How does a small helical protein get a grip on the face of a β-sheet? The site here, on a 4'-phosphopantetheinyl transferase domain-containing protein from Cyanophyceae, mixed aromatic and aliphatic side chains with polar groups that are costly to take out of water. Every structure and binding outcome we will discuss was computed, and none was measured.

Our target: MIVLEHEQITGVKGIGIDITSILKIARLIDRCDCLRQRPLGDRETLNSLFTANEIDYCQSTSNPYQFYALCFATKEAVGKALGTGLAGIDWNEIEANITHEKLTIHLHGKARIQAKKCGVQDWSATWWHWDNHIFVHVLAH

Our starting design, a three-helix minibinder of 70 residues: QLEEELKEFADKFAKIIIRVAKKGSKEVIYEVLRELYKSIMENNHDDKRINDAVVKMYEIVVDKVIKELQ

A model of the two together, with the target as the first chain:
Amino acid sequence: MIVLEHEQITGVKGIGIDITSILKIARLIDRCDCLRQRPLGDRETLNSLFTANEIDYCQSTSNPYQFYALCFATKEAVGKALGTGLAGIDWNEIEANITHEKLTIHLHGKARIQAKKCGVQDWSATWWHWDNHIFVHVLAH
Amino acid sequence: QLEEELKEFADKFAKIIIRVAKKGSKEVIYEVLRELYKSIMENNHDDKRINDAVVKMYEIVVDKVIKELQ
């Protein structure tokens, strides 16, 4: 009797997508962002969701809500690709970097540890804007 | 216009899938496509137009990946 247990040697460890409304994110950011001259922004909440690099990038663009939505959707998509959602991972441990509209992903802390346990060596991502929504697809490999 | 944007996005994503999975077997590529389908179905959106766009994007991705396998 032979028991076959395949160690799956695969270049792909997971796939995630997310679709996020820019308007829904705009409302979230407006509640949190004292930089838009609200009397008392909740910057601590903003920093719990986004890294300083993400915030700096979004605030430097003419379309901050769009890029906040892109960062948010990226975090959701990464959680789905890992198969855990964001359980045991802080939101700001998943960092979207946008350079000339190219999306790259950097993981920190517990998120990096979880990805390593899943055998993830790298991330590929694409994103798309349509009808006030951001679509993100990520590939863990 | 929408059709063209969907195709451009799907082309970029298909190229990423093919590049990464090309070092595996055909079975790896089929698993990737199945996981993409699951991810799409879990991402159900209230707006039917959004859901239809995502499904159409998936169809284009699958078509391009399958053609590359041949």

Each trial made changes to the binder, always building on, and compared with, the best design so far.

## Trial 1: position 6

We began with p.Leu6Met, which came out ahead in the prediction and was kept. Both side chains lay against target Trp128, but flexible methionine may have fitted the ring better. Other contacts shifted too: binder Met57 reached Trp128, while binder Leu2 and Glu5 left it.

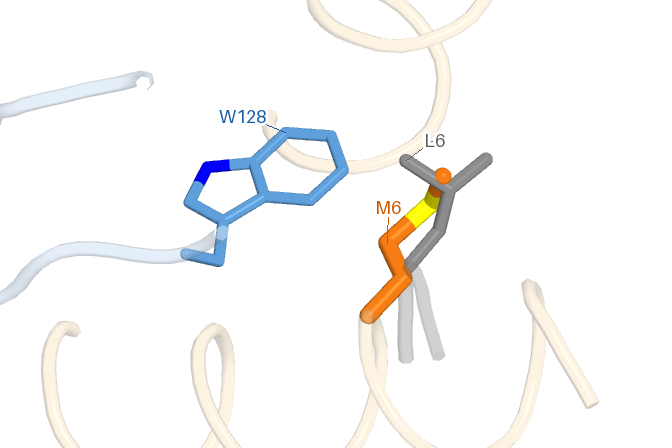
Here is p.Leu6Met beside target Trp128, with the old side chain gray, the new one orange and the target blue. In every panel, a dashed line is a polar contact in that particular model; the text counts only contacts that most of the models share.

## Trial 2: positions 35 and 36

With p.Glu35Arg and p.Leu36Glu, predicted binding was much stronger, and both were carried forward. Binder Leu36 had touched target Ile17; in a shifted pose, Glu36 lay along target Ile15, Gly16 and Ile17 and hydrogen-bonded to the Ile17 backbone. Binder position 35 stayed peripheral. The broader strand contact may have helped, though neither change was tested alone.

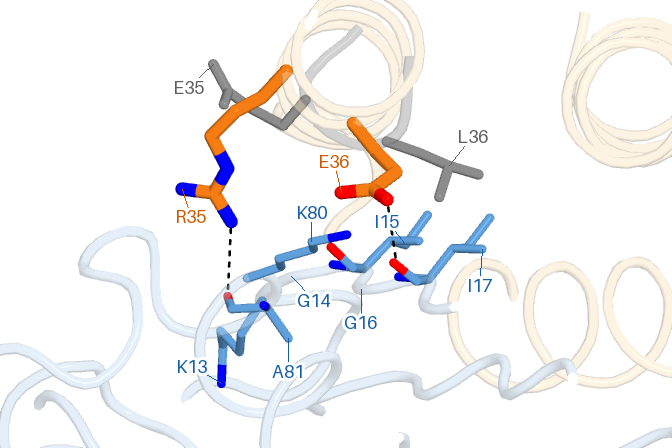
We see p.Leu36Glu and p.Glu35Arg near target Lys13 through Ile17, with the old binder laid onto the new pose.

## Trial 3: positions 13 and 24

Next, p.Phe13His and p.Gly24Ala gave a far poorer predicted binder, with no reliable placement. Binder Phe13 had nestled among target Ile15, His137, Val138 and Leu139, a largely nonpolar patch that histidine may suit poorly. Binder Gly24 had only grazed the target.

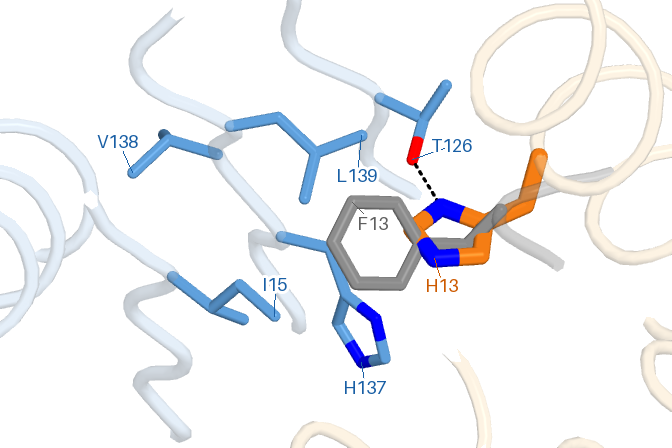
The change p.Phe13His is shown among target Ile15, His137, Val138 and Leu139.

## Trial 4: positions 5 and 24

The pair p.Glu5Val and p.Gly24Phe fell far behind in the prediction, leaving the pose uncertain. Binder Glu5 had rested against target Trp128. Perhaps the binder's glycine loop, beside target Thr10 and Gly11, could not accommodate a bulky ring.

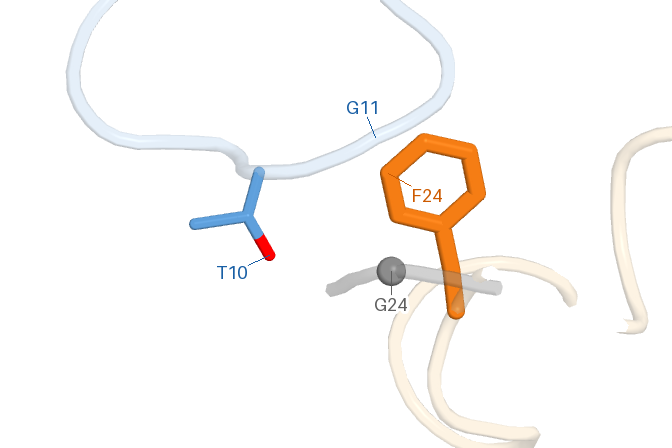
Target Thr10 and Gly11 are drawn beside p.Gly24Phe.

## Trial 5: positions 32, 45, 49 and 57

Together, p.Val32Glu, p.His45Thr, p.Arg49His and p.Met57Phe were expected to reduce affinity sharply. No dependable complex emerged. Possible costs included putting a charge where binder Val32 had covered target Val12, Gly14 and Ile15, and giving up binder Arg49's salt bridge to target Asp131.

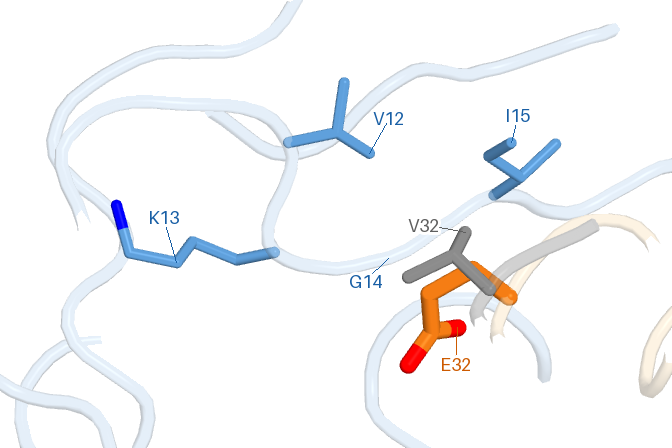
Here p.Val32Glu appears with target Val12 through Ile15.

## Trial 6: positions 35 and 45

Predicted binding was much weaker after p.Arg35Tyr and p.His45Asn. Tyrosine found no stable contact where arginine had brushed the target, and asparagine lost histidine's hydrogen bond to target His133. Binder Met57 also left target Trp128 and Phe135, so the cost may have been spread out.

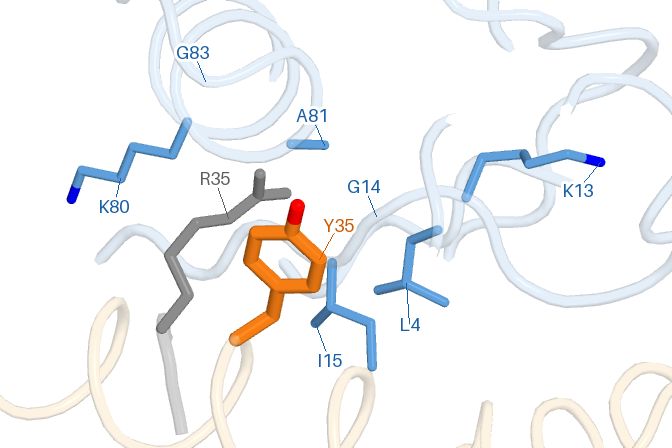
This view shows p.Arg35Tyr with target Lys13, Gly14 and Ala81.

## Trial 7: positions 28 and 36

The changes p.Val28Pro and p.Glu36Gln left predicted binding about level and were not kept. Proline, like valine, skimmed target Val12. Notice that glutamine still lay along target Ile15 through Ile17 but lost the backbone hydrogen bond, suggesting that this bond was dispensable.

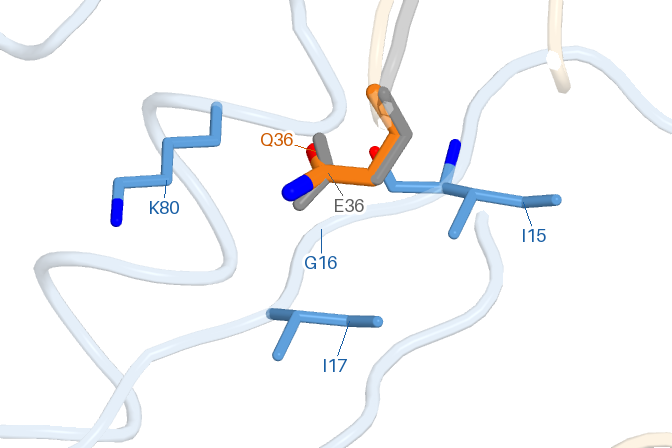
Target Ile15, Gly16 and Ile17 accompany p.Glu36Gln.

## Trial 8: positions 2, 25, 36 and 49

Combining p.Leu2His, p.Ser25Lys, p.Glu36Met and p.Arg49Glu produced a much poorer predicted binder whose position was unresolved. Binder Leu2 had touched target Trp128 and Trp130, and the charge reversal at binder position 49 plausibly turned attraction to target Asp131 into repulsion.

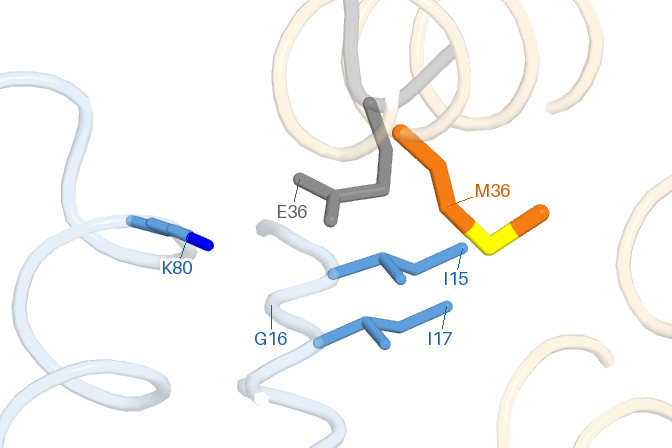
We see p.Glu36Met near target Ile15 through Ile17, with the variant laid onto the earlier design's pose.

## Trial 9: positions 12, 13, 36 and 45

The set p.Lys12Glu, p.Phe13Lys, p.Glu36Asn and p.His45Lys came out far behind in the prediction, without a trustworthy pose. All four replaced residues had touched the target. One suspect was the lysine facing target Ile15 and Leu139, since burying a charge is expensive.

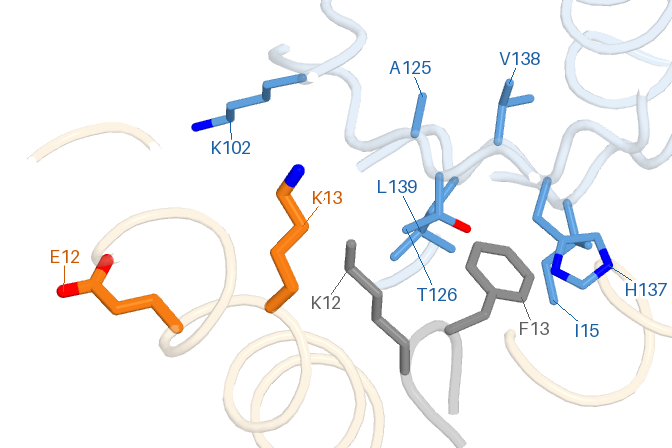
Here are p.Phe13Lys and p.Lys12Glu near target Ile15, Thr126 and Leu139, with the variant laid onto the earlier design's pose.

## Trial 10: positions 9 and 49

With p.Phe9Ile and p.Arg49Lys, predicted binding was weaker. Binder Phe9 had spanned target Thr126, Trp127, Trp128, Phe135 and His137; isoleucine reached only Trp128. Lysine preserved the salt bridge to target Asp131, making the missing ring the likelier cause.

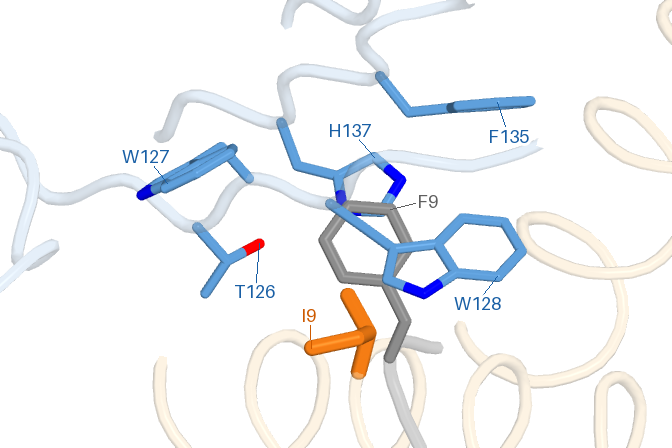
The change p.Phe9Ile is drawn with target Thr126, Trp128, Phe135 and His137.

## Trial 11: positions 5, 13, 16 and 45

Then p.Glu5Val, p.Phe13Tyr, p.Ile16Ala and p.His45Gln were expected to reduce affinity greatly. The binder could not be placed with confidence. Tyrosine's hydroxyl may have been unwelcome near target Ile15 and Leu139, but binder His45, which had hydrogen-bonded to target His133, was also gone.

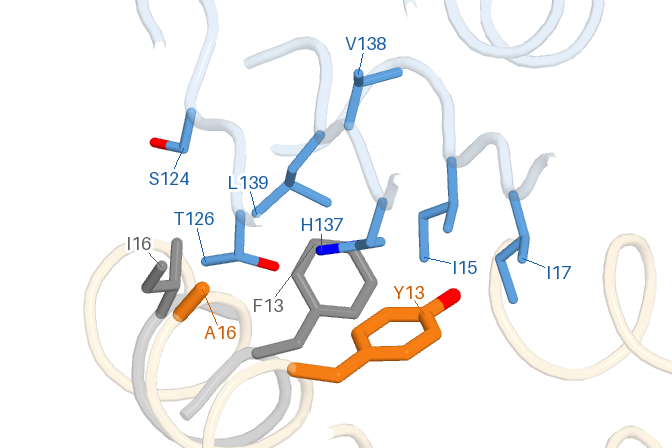
Target Ile15, Ser124, Thr126 and Leu139 appear with p.Phe13Tyr and p.Ile16Ala.

## Trial 12: positions 13, 17, 20 and 36

After p.Phe13Leu, p.Ile17Phe, p.Val20Asn and p.Glu36Val, predicted binding was far weaker and the arrangement unclear. Binder Phe13, Ile17 and Val20 had all converged on target Leu139, so altering their shapes and polarity probably disrupted a shared hydrophobic cluster.

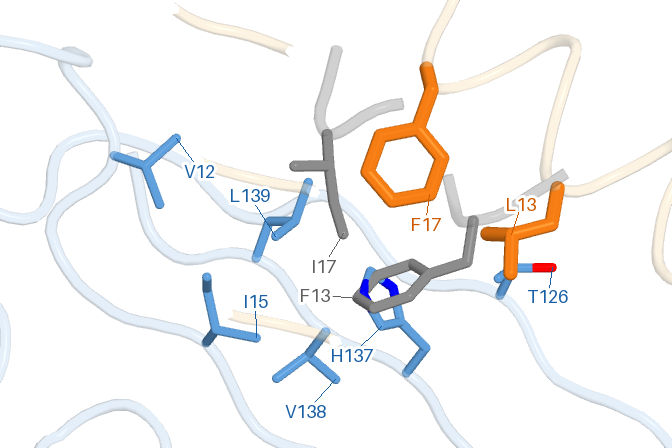
This view shows p.Phe13Leu and p.Ile17Phe with target Ile15, His137 and Leu139.

## Trial 13: position 20

On its own, p.Val20Ala made a much poorer predicted binder. Valine had touched target Gly11, Val12, Leu139 and His141, whereas alanine retained only His141. Here we can attribute the loss to one change, which apparently left that patch underfilled.

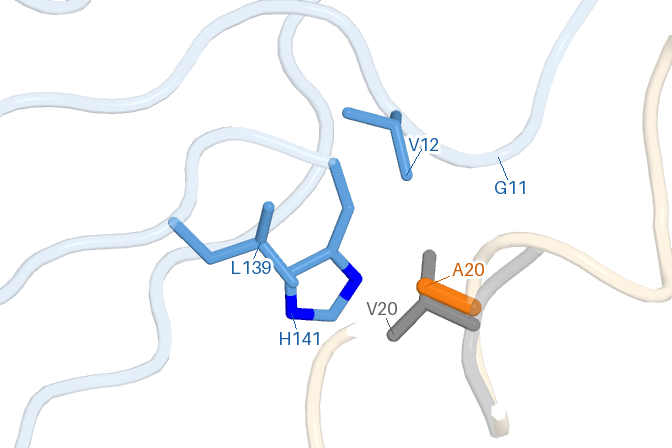
Here p.Val20Ala sits among target Gly11, Val12, Leu139 and His141.

## Trial 14: positions 24 and 43

The pair p.Gly24Ser and p.Asn43Glu came out behind in the prediction. Serine added a hydrogen bond to the backbone of target Val12. Binder position 43, previously without a lasting partner, formed a salt bridge with target Lys80 but also approached target Asp18. That repulsion, or packing lost elsewhere, may have outweighed the new bonds.

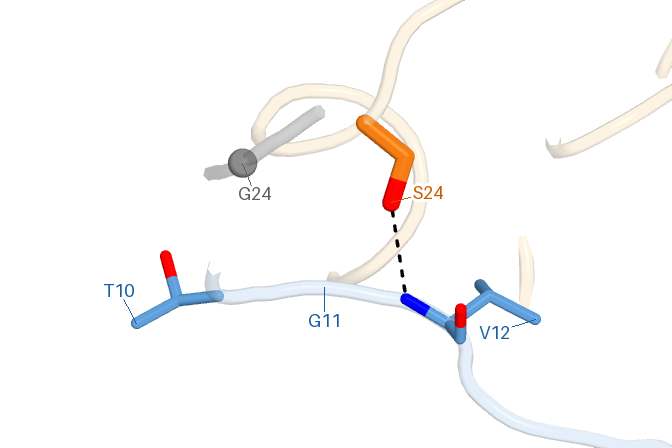
We see p.Gly24Ser beside target Thr10 through Val12, with the old binder laid onto the new pose.

## Trial 15: positions 9 and 50

With p.Phe9Tyr and p.Ile50Val, predicted binding was much weaker. Tyrosine hydrogen-bonded to target Thr126 and His137 but lost target Phe135. The shorter valine gained target Ile19 while losing target Trp130 and Phe135. New hydrogen bonds apparently did not repay the lost contact with aromatic rings.

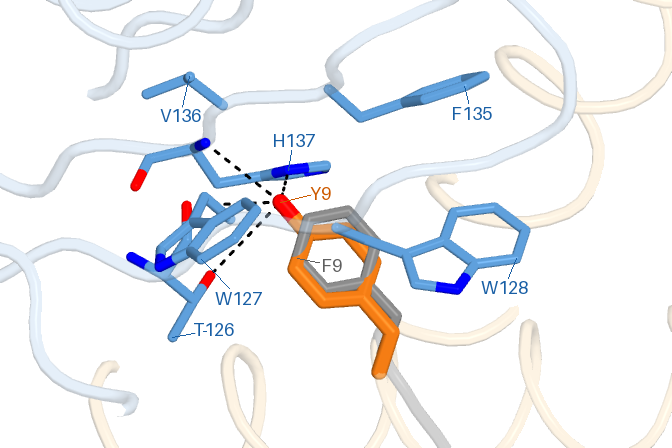
Target Thr126, Trp128, Phe135 and His137 are shown around p.Phe9Tyr.

## Trial 16: positions 2, 22, 24 and 57

Together, p.Leu2Val, p.Lys22Glu, p.Gly24Ser and p.Met57Ile were expected to enhance affinity, and all were kept. Serine again hydrogen-bonded to the backbone of target Val12, and isoleucine preserved methionine's contacts with target Trp128 and Phe135. Valine kept target Trp130 but released Trp128, which gained a hydrogen bond with binder Glu5. Binder position 22 remained unengaged. The new bonds may have helped, but we cannot credit any single change.

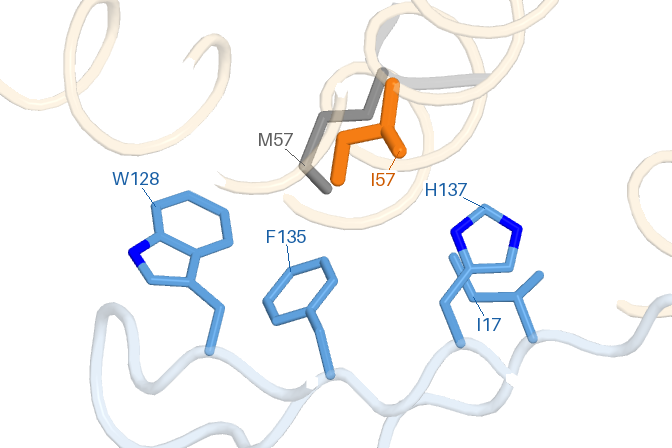
The change p.Met57Ile appears with target Trp128 and Phe135.

## Trial 17: position 49

Tried alone, p.Arg49Lys left predicted binding essentially unchanged, so arginine stayed. Lysine maintained the salt bridge to target Asp131 and added contact with target Trp130. Either positive side chain seemed adequate, which points further toward p.Phe9Ile as the cost in trial 10.

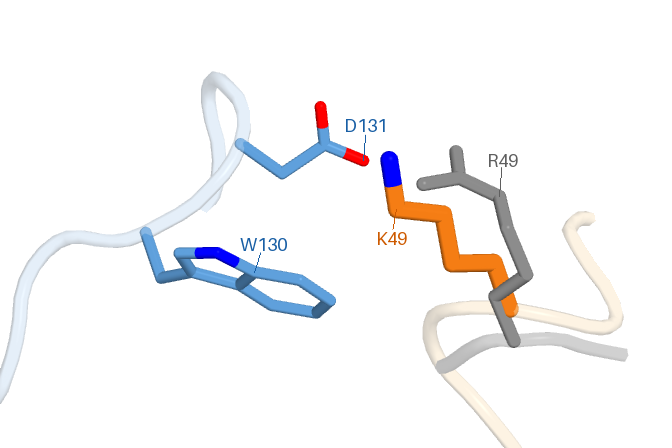
Here is p.Arg49Lys beside target Trp130 and Asp131.

## Trial 18: positions 6, 23, 28 and 33

The set p.Met6His, p.Lys23Leu, p.Val28Leu and p.Leu33Thr fell far behind in the prediction and gave no credible pose. Binder Met6 had met target Trp128, and binder Lys23 target Thr10, while the other two made only glancing contact. The contacts did not single out a cause.

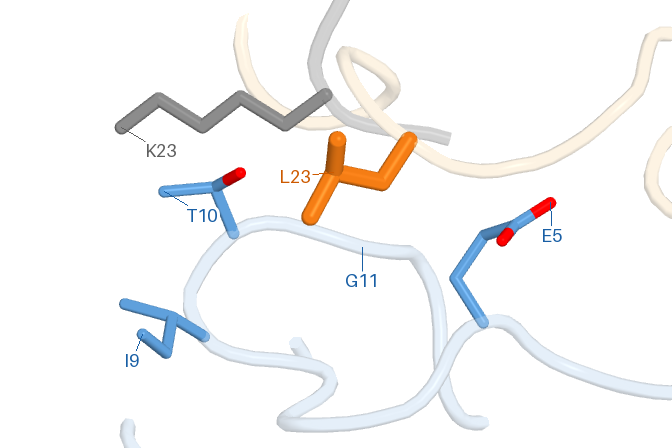
This view shows p.Lys23Leu near target Ile9, Thr10 and Gly11.

## Trial 19: positions 20 and 32

Pairing p.Val20Ala with p.Val32Thr gave a poorer predicted binder. Threonine retained valine's contacts with target Val12, Gly14 and Ile15. Alanine again lost target Gly11, Val12 and Leu139, the more probable source of the decline.

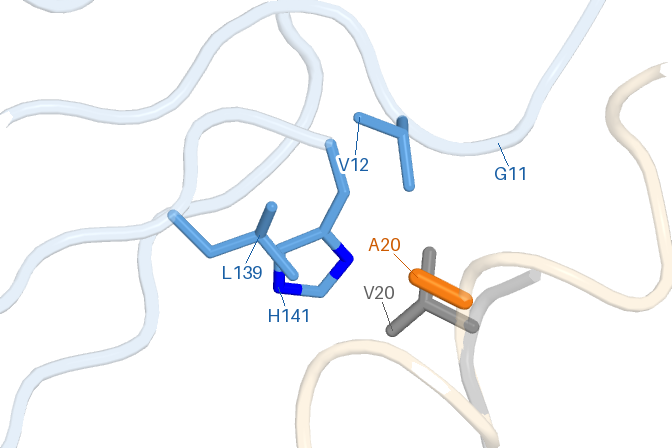
Target Gly11, Val12, Leu139 and His141 are drawn with p.Val20Ala.

## The design and its lessons

The best design overall came from trial 16, with far stronger predicted binding than the start. It carried p.Leu2Val, p.Leu6Met, p.Lys22Glu, p.Gly24Ser, p.Glu35Arg, p.Leu36Glu and p.Met57Ile.

Its sequence: QVEEEMKEFADKFAKIIIRVAEKSSKEVIYEVLRREYKSIMENNHDDKRINDAVVKIYEIVVDKVIKELQ

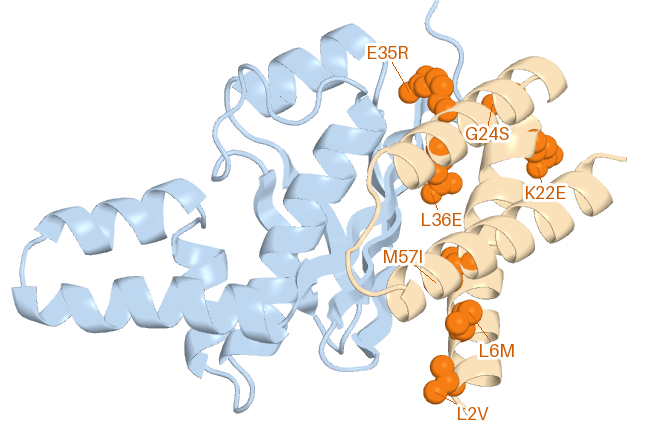
The whole final complex is shown with the target pale blue, the binder pale orange and side chains that differ from the start as orange spheres.

So what did this target want? The predictions favored a well-filled nonpolar face on the binder: phenylalanine at 9 against target Trp128 and Phe135, phenylalanine at 13 against target Ile15 and Leu139, and valine at 20 by target Val12. Of these, only position 20 was tested alone. Nonpolar side chains at binder positions 2, 6, 32, 50 and 57 completed the surface, with methionine preferred over leucine at 6.

Around that core, the favored binders had glutamate or glutamine at 36 along the target strand, a positive charge at 49 facing target Asp131, and, in the best design, serine at 24 reaching the target backbone. The predictions argued against shrinking binder Val20 and, less certainly because changes came in groups, against replacing either phenylalanine, putting charge into the nonpolar face, or buying hydrogen bonds at the expense of hydrophobic contact.